Client: A glycine in one target loop offers its backbone to the nanobody, beside a helix rich in alanines. The target is a xanthine dehydrogenase accessory protein from the Terrabacteria group.

Target sequence: MDWLDALQLLREEGSPGVLVTVTDVRGHAPRRAGTKMVVAAERTWDTVGGGNLEATVVERARALIAADTDEPQTLEFSLTEHAPVEHARQCCGGVVKVLLEPQRARPVVAVFGMGHVGWELAHVLSRFPVRVHLVDSRAEHVAPARFEGLTGGPARLEPRHSPAPENALGELPAGAHVLIMSHDHAEDFILCDAALRRGDLATVGLIGSSAKWARFRKRLVAEGHPAAAVDAITCPIGLPGVPGKSPAAIAVSVAAALLEQFGP

Starting nanobody: DVQLVESGGGLVQAGGSLRLSCAASGFAFRNYFMYWGRQAPGKGREWVSGIYGRRGKTAYASSVKGRFTISRDNAKNTLYLQMNNLKPEDTALYYCAKLVGSGEDPSYWGQGTQVTVSS

Predicted structure:
């Protein structure tokens, strides 16, 4: 598996990485300009020549992954710092420049409930480079024909019929954004409970009135969930102060809140 | 072998500030919702502040909102609590917690760091 296959693998997994490219070489170096490697949190593919240079590059790349930045960085190395000393014939060190390009994981959004708001949200999100799971316990709400007009954009839309939607929630990757807007309050509660049991989701939002939320909050705390985690659920969903109660207005508000969470 | 080690507690006068730290290891820290709780002598445990992983959306108990700031440094696997304008009522053992999501207890706690606010 080479660097190109590795980038595809990371995208499919929803995992971040860093593309490393040797951009300039003066003097003697282990690899030529254009050489590439890919660095993930615990894996690497291909090489830029090994040794202390590669170890430093990998360390810096992993710091970028942990910082969740998309800013490219250029590093410059003197090979006398990173090459073994051999004989007195060494006259000049080479210089290698390396570009580190963060490859941030695409955001993953899971919409539970494909009624009017869920549909409008899928429409808005279809214009962004995000992976969207569109989940409903009712098969007709996620039939592929509903989404034919939304293909061909940058989003990957994944409709899924799930009679027990908490199973679909359990299968989400770490860092997913979960939006709970089903047609049924009992289903909504089960999804809130399942989301809190994960602990590793990026955000959790619930559509509902203040009365619905007050009831859910009381039950979730009574079932043993930490109040800190329960109170971090966003209800009402979307940005505060956005007017309008139409499905489209709610979808825009929710999408705006998601974009703020995705970051740059 | 999850480990959570709190530090930064101490004695401070009312109106003062402290910054607590929690060093985390044994899990993918950046993915997990983390929170601070506290327990005053003779009282039950209460939550203080929580923060989502990755982008760090925060939540605060009403008693500390505006005075305390939670943050995280995912590169260093460290959770922070900046406590300003401290009051004697803030005197407690402060602990950080990782949300576990299953088993007998929904959270994994550190052993805590003592904060004492004198009047």
């Amino acid at each position: 598996m080479d660097w190109l296959d590795a980038l595809q693998l990371l995208r499919e997994e929803g995992s971040p990485g860093v593309l490393v490219t040797v951009t300039d070489v003066r003097g003697h170096a282990p690899r030529r300009a254009g050489t590439k490697m890919v660095v993930a949190a615990e894996r690497t593919w291909d090489t830029v020549g090994g040794g202390n240079l590669e170890a430093t590059v990998v360390e810096r790349a992993r710091a970028l992954i942990a910082a969740d930045t998309d800013e490219p960085q250029t590093l410059e190395f003197s090979l006398t710092e990173h090459a073994p000393v051999e004989h007195a014939r060494q006259c000049c060190g080479g210089v290698v420049k390396v570009l580190l390009e963060p490859q941030r994981a695409r955001p993953v959004v899971a919409v539970f409930g494909m009624g009017h708001v869920g549909w409008e949200l899928a429409h808005v999100l279809s214009r962004f480079p995000v992976r969207v799971h569109l989940v409903d316990s009712r098969a007709e709400h996620v039939a592929p024909a509903r989404f034919e007009g939304l293909t061909g954009g940058p989003a990957r839309l994944e409709p899924r019929h799930s009679p027990a939607p908490e199973n679909a929630l359990g299968e989400l990757p770490a860092g997913a954004h979960v939006l709970i807007m089903s047609h049924d309050h009992a289903e909504d509660f089960i999804l809130c409970d399942a989301a809190l049991r994960r602990g590793d989701l990026a955000t959790v939002g619930l559509i509902g009135s203040s009365a619905k939320w007050a009831r859910f909050r009381k039950r979730l705390v009574a079932e043993g969930h930490p109040a800190a985690a329960v109170d971090a659920i966003t209800c009402p969903i979307g940005l505060p102060g956005v007017p309008g109660k139409s499905p489209a207005a709610i979808a825009v508000s929710v999408a705006a809140a998601l974009l703020e969470q995705f970051g740059p | 072998d999850v480990q959570l080690v709190e530090s930064g507690g101490g004695l401070v006068q009312a109106g003062g500030s402290l910054r607590l730290s929690c060093a985390a290891s044994g899990f993918a820290f950046r993915n997990y919702f983390m929170y601070w709780g506290r327990q005053a002598p003779g009282k039950g445990r209460e939550w203080v502040s929580g923060i989502y992983g990755r982008r760090g959306k925060t939540a605060y108990a009403s008693s500390v909102k505006g005075r305390f700031t939670i943050s995280r440094d995912n590169a260093k696997n460290t959770l922070y609590l900046q406590m300003n304008n401290l009051k004697p009522e803030d005197t407690a053992l402060y602990y950080c917690a990782k949300l576990v999501g299953s088993g007998e207890d929904p959270s994994y706690w550190g052993q805590g760091t003592q904060v004492t606010v004198s009047s």

How do they meet?

Consultant: That glycine, target Gly199, forms a backbone hydrogen bond with binder Phe33, whose ring rests on target Ala228, Ala229 and Ala232. Numbering runs sequentially along each chain, not by an antibody scheme. All structures and binding outcomes here are computational estimates, and none has been measured.

Client: What does Arg55Glu, in CDR2, do?

Consultant: It is inferior to the start by the score. The arginine forms a salt bridge with target Asp68 and a hydrogen bond to the Gln261 backbone, despite lying near Arg104. The glutamate variant cannot be placed reliably, so repulsion from Asp68 is only an inference.

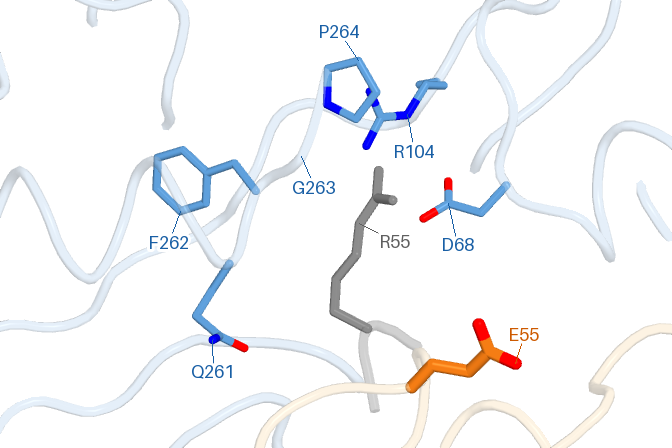
Arg55Glu laid onto the earlier pose, with the old side chain gray, the new one orange, and target residues including Asp68, Arg104 and Gln261 blue. Each close-up shows one of several predicted models, with close polar atoms joined by dashes; the text goes by what most predictions agree on, which may be fewer bonds.

Client: And Arg30Trp, in CDR1?

Consultant: It is predicted to bind far more tightly and becomes the best design so far. The arginine only grazes target Pro16 and Ile65, whereas tryptophan lies against Ala41, Ile65 and Ala66, a nonpolar patch that probably suits a broad ring. Binder Arg54 also gains a hydrogen bond to the target's Ile65 backbone, and framework Asn74 meets target Ala66.

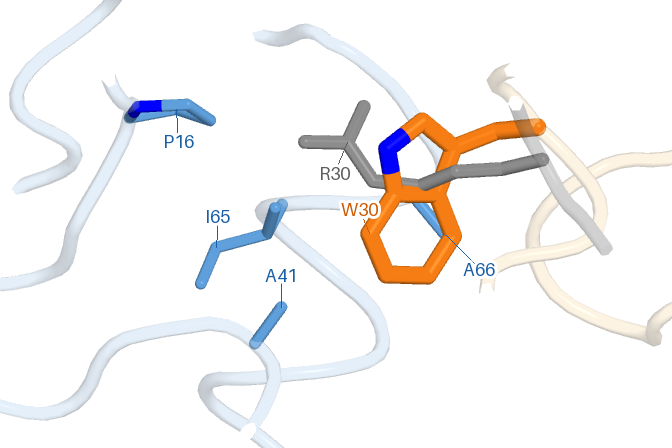
Arg30Trp with target Pro16, Ala41, Ile65 and Ala66.

Client: With Trp30 kept, how does Arg54Tyr in CDR2 fare?

Consultant: By the score it is far inferior. Arg54 hydrogen bonds to the target backbone at Ile65 and Ala66 and touches Asp68. The tyrosine variant has no dependable pose; plausibly its ring cannot reproduce arginine's hydrogen bonding.

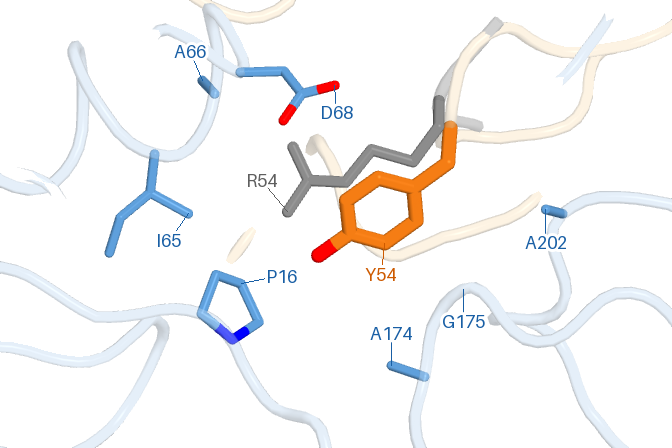
Arg54Tyr with target residues including Ile65, Ala66 and Asp68.

Client: What about Ala28Thr, in CDR1?

Consultant: This step is superior by the score and is carried forward. Alanine has no lasting contact, while threonine hydrogen bonds to target Glu42. A hydroxyl suits a carboxylate partner, which may explain the gain.

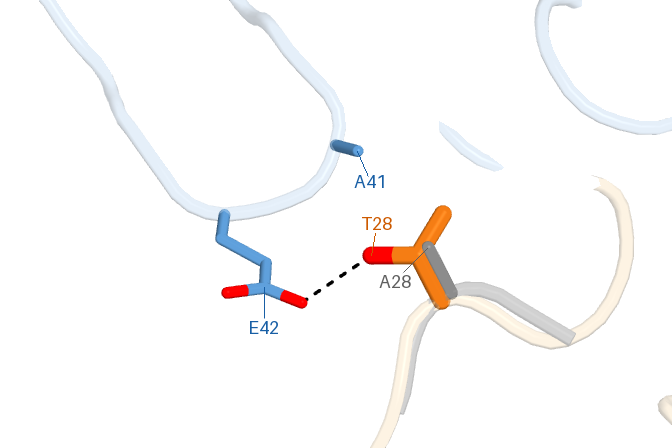
Ala28Thr beside target Ala41 and Glu42.

Client: How does Phe33Leu, in the same loop, compare?

Consultant: It is predicted to bind far more weakly than the best design so far. Leucine keeps the backbone bond to target Gly199 and touches Ala229, but loses Ala228 and Ala232. Binder Tyr52 also loses contacts, and new ones from binder Lys57 apparently do not compensate. A flat ring seems to cover these alanines better.

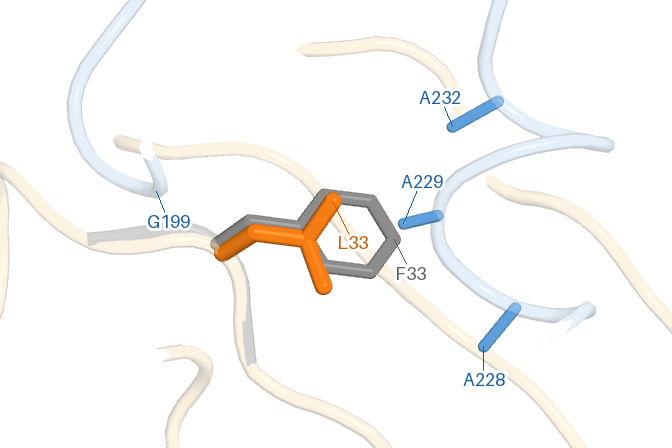
Phe33Leu with target Gly199, Ala228, Ala229 and Ala232.

Client: And Val100Thr, in CDR3?

Consultant: Tighter binding is predicted, so it joins Trp30 and Thr28. Valine leans on target Arg198, while threonine only brushes Arg197 and Gly199. Binder Arg54's bond to the target's Ala66 backbone, which varies between models, appears again. A polar side chain may suit this edge, but the contacts do not clearly explain the gain.

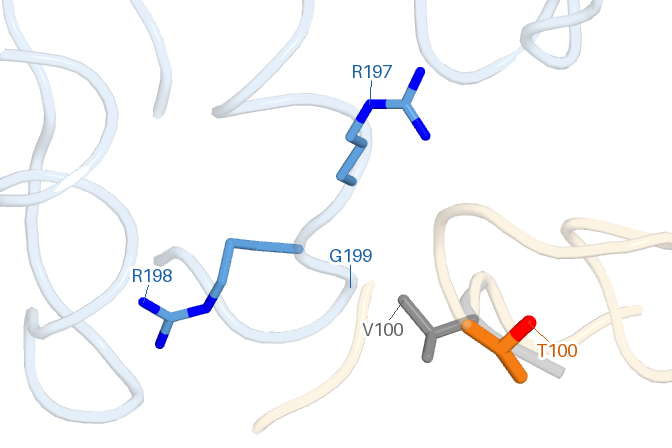
Val100Thr near target Arg197, Arg198 and Gly199.

Client: What happens with Phe33Tyr?

Consultant: That replacement is far inferior by the score. No trustworthy pose emerges to compare with phenylalanine's fit on the target alanines. The added hydroxyl may find neither room nor a partner there.

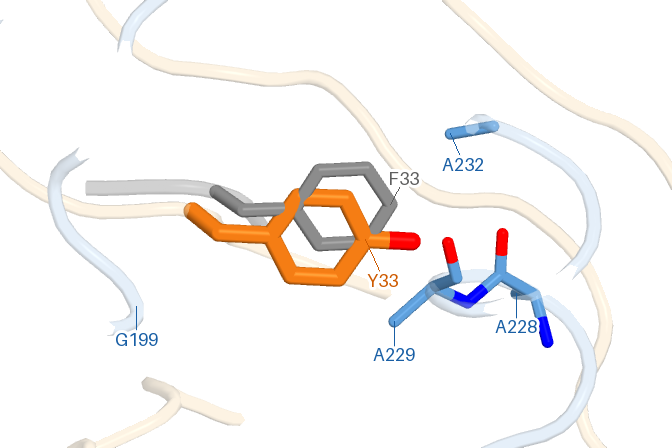
Phe33Tyr with target Gly199, Ala228, Ala229 and Ala232.

Client: And Phe33Asn?

Consultant: Predicted binding is much weaker. Asparagine retains the backbone bond and adds hydrogen bonds to the target backbone at Gly199 and Leu201, but leaves the alanines. Binder Tyr32, Tyr35 and Tyr52 lose some packing too, although Tyr52 gains a hydrogen bond. Polar bonds seem a poor trade for this nonpolar contact.

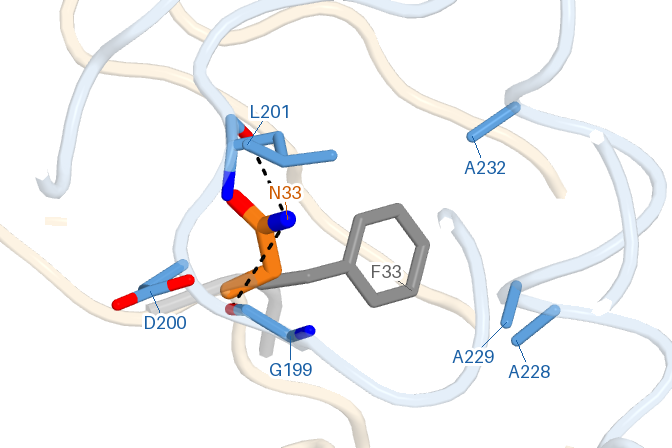
Phe33Asn with target residues including Gly199, Leu201 and Ala229.

Client: What does Tyr32His do in CDR1?

Consultant: It is predicted to bind far more weakly. Tyrosine lies over target Gly199 and Asp200, whereas histidine holds no steady contact. The pose shifts, and binder Tyr35 loses target Pro226. The smaller ring may be unable to brace against the glycine loop.

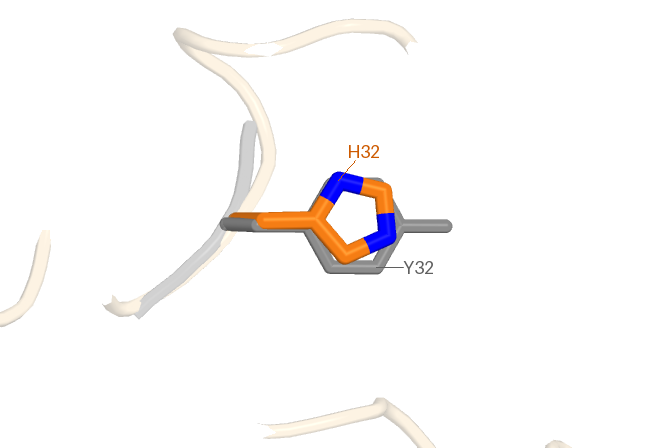
Tyr32His with the old binder laid onto the new pose and no target residue near enough to draw.

Client: How about Arg55Gln?

Consultant: The score rates it far inferior. Glutamine touches target His177 and Gln261, but the salt bridge to Asp68 is gone, as is binder Arg54's bond to target Ala66. Together with the glutamate result, this suggests the positive charge matters.

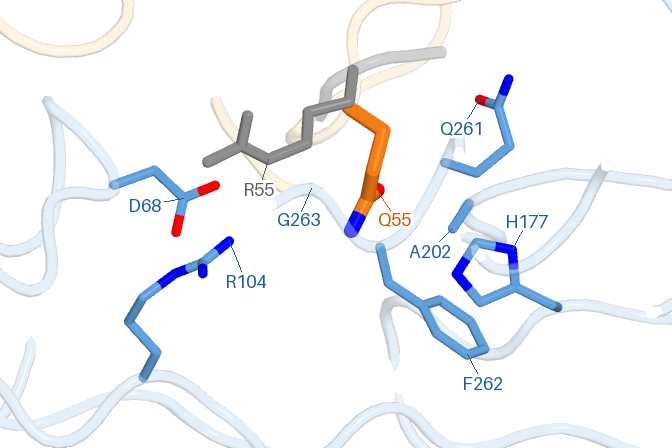
Arg55Gln with target residues including Asp68, His177 and Gln261.

Client: And Tyr32Arg?

Consultant: Much weaker binding is predicted. Arginine still touches target Gly199 and bonds to the Arg198 backbone, but gives up Asp200. Binder Trp30, Tyr52 and Arg54 lose contacts, though Asn31 gains target Ala174. A flexible, charged chain probably supports this arrangement less well than tyrosine's ring.

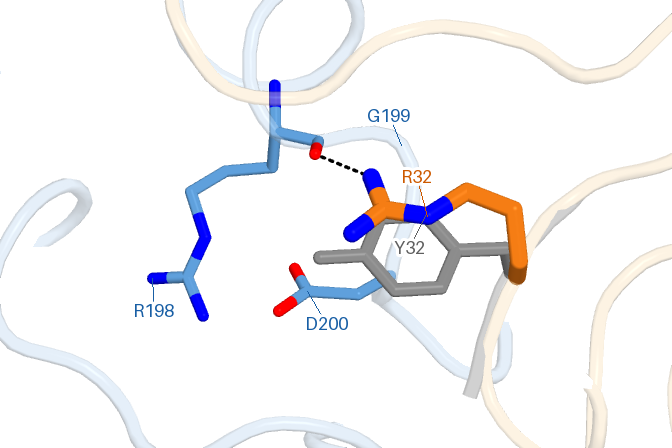
Tyr32Arg beside target Arg198, Gly199 and Asp200.

Client: What comes of Tyr52Glu, in CDR2?

Consultant: It is far inferior by the score. Tyrosine sits against target Ala202, Thr203 and Ala232 and bonds to the Ala232 backbone. With glutamate the nanobody adopts a different pose, in which this residue merely skims target Ala67. Burying a charge on the original, uncharged patch is probably costly.

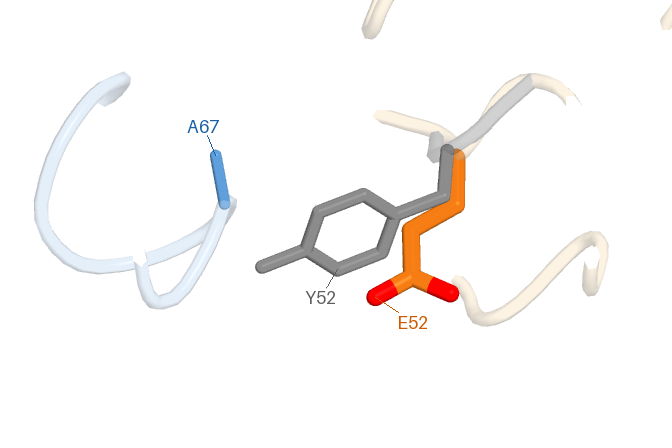
Tyr52Glu with target Ala67, the old binder laid onto the new pose.

Client: How does Phe33Ile fare?

Consultant: This variant is predicted to bind far more weakly. Isoleucine keeps the backbone bond and settles against target Gly199, leaving the alanines, while binder Tyr52, Arg54 and Arg55 lose contacts. As with leucine, being nonpolar appears insufficient without the ring's shape and reach.

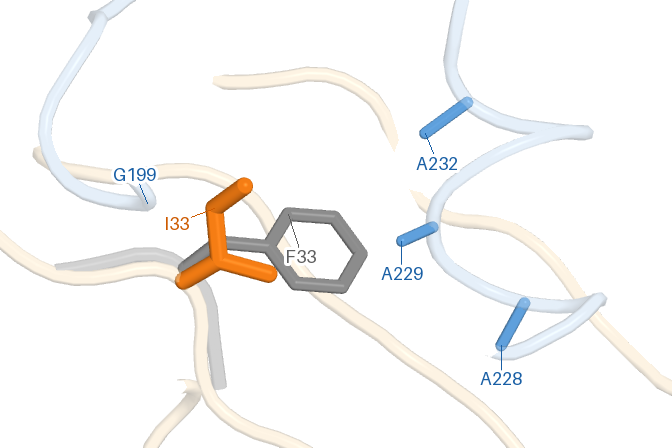
Phe33Ile with target Gly199, Ala228, Ala229 and Ala232.

Client: And Arg54Phe?

Consultant: It is inferior by the score. Arginine's bonds to the target backbone at Ile65 and Ala66 disappear, and phenylalanine finds no stable contact. Its ring has no donor group, which likely accounts for the loss.

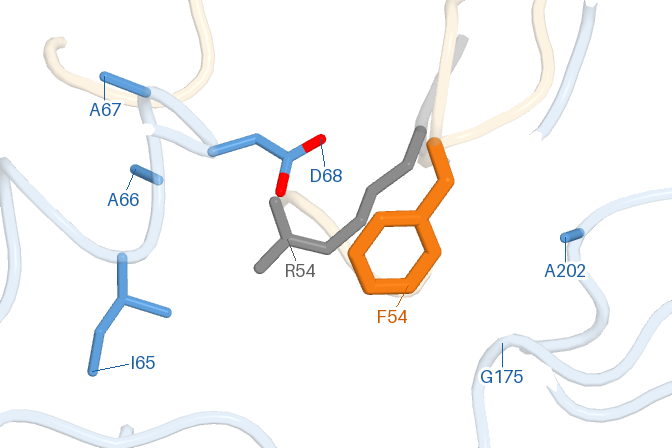
Arg54Phe with target residues including Ile65, Ala66 and Asp68.

Client: What about Gly56Leu, in CDR2?

Consultant: Binding is predicted to be far weaker. Neither residue contacts the target consistently, yet binder Arg54 loses its bond to target Ala66, and binder Arg55 loses target Gly263. Glycine may permit a turn that positions those arginines, though direct contacts cannot establish this.

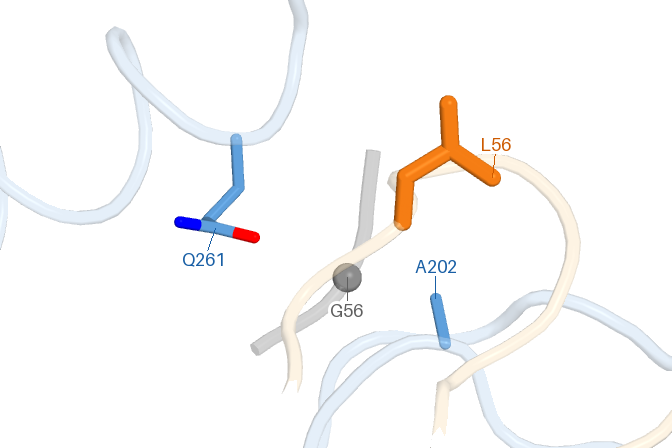
Gly56Leu near target Ala202 and Gln261.

Client: Which design ranks best overall?

Consultant: The one carrying Ala28Thr + Arg30Trp + Val100Thr. It is predicted to bind far more tightly than the start, and its interface is modelled with confidence.

Its sequence: DVQLVESGGGLVQAGGSLRLSCAASGFTFWNYFMYWGRQAPGKGREWVSGIYGRRGKTAYASSVKGRFTISRDNAKNTLYLQMNNLKPEDTALYYCAKLTGSGEDPSYWGQGTQVTVSS

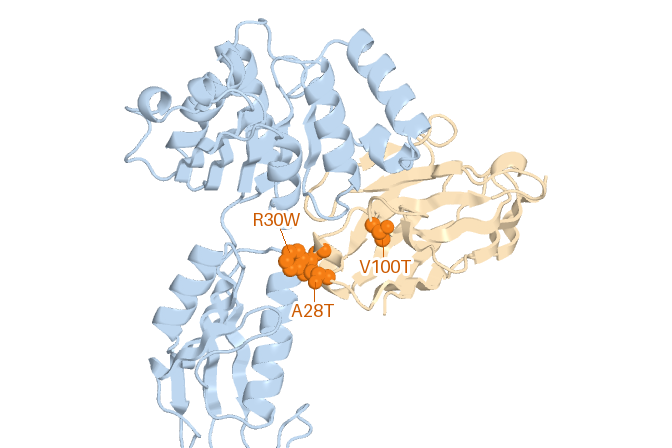
The whole final complex, with the target pale blue, the binder pale orange, and the Ala28Thr + Arg30Trp + Val100Thr side chains as orange spheres.

Client: So what does this target want from a binder?

Consultant: The predictions favor aromatic rings over its small residues: binder Phe33 on the helix alanines with its backbone bonded to target Gly199, Tyr32 on the glycine loop, Tyr52 across target Ala202, Thr203 and Ala232, and Trp30 on target Ala66. Binder Tyr35, Trp47, Leu99 and Pro106 add packing around target Pro226 and Ala228, though no step varies them.

In CDR2, they favor Arg54 for bonding to the target backbone, Arg55 for pairing with target Asp68, and glycine at 56. Threonine is preferred at binder positions 28 and 100, although neither is a steady contact in the final model. They disfavor aliphatic, amide or hydroxyl-bearing replacements at 33, histidine or arginine at 32, a negative charge at 52, aromatic rings at 54, loss of the positive charge at 55, and bulk at 56.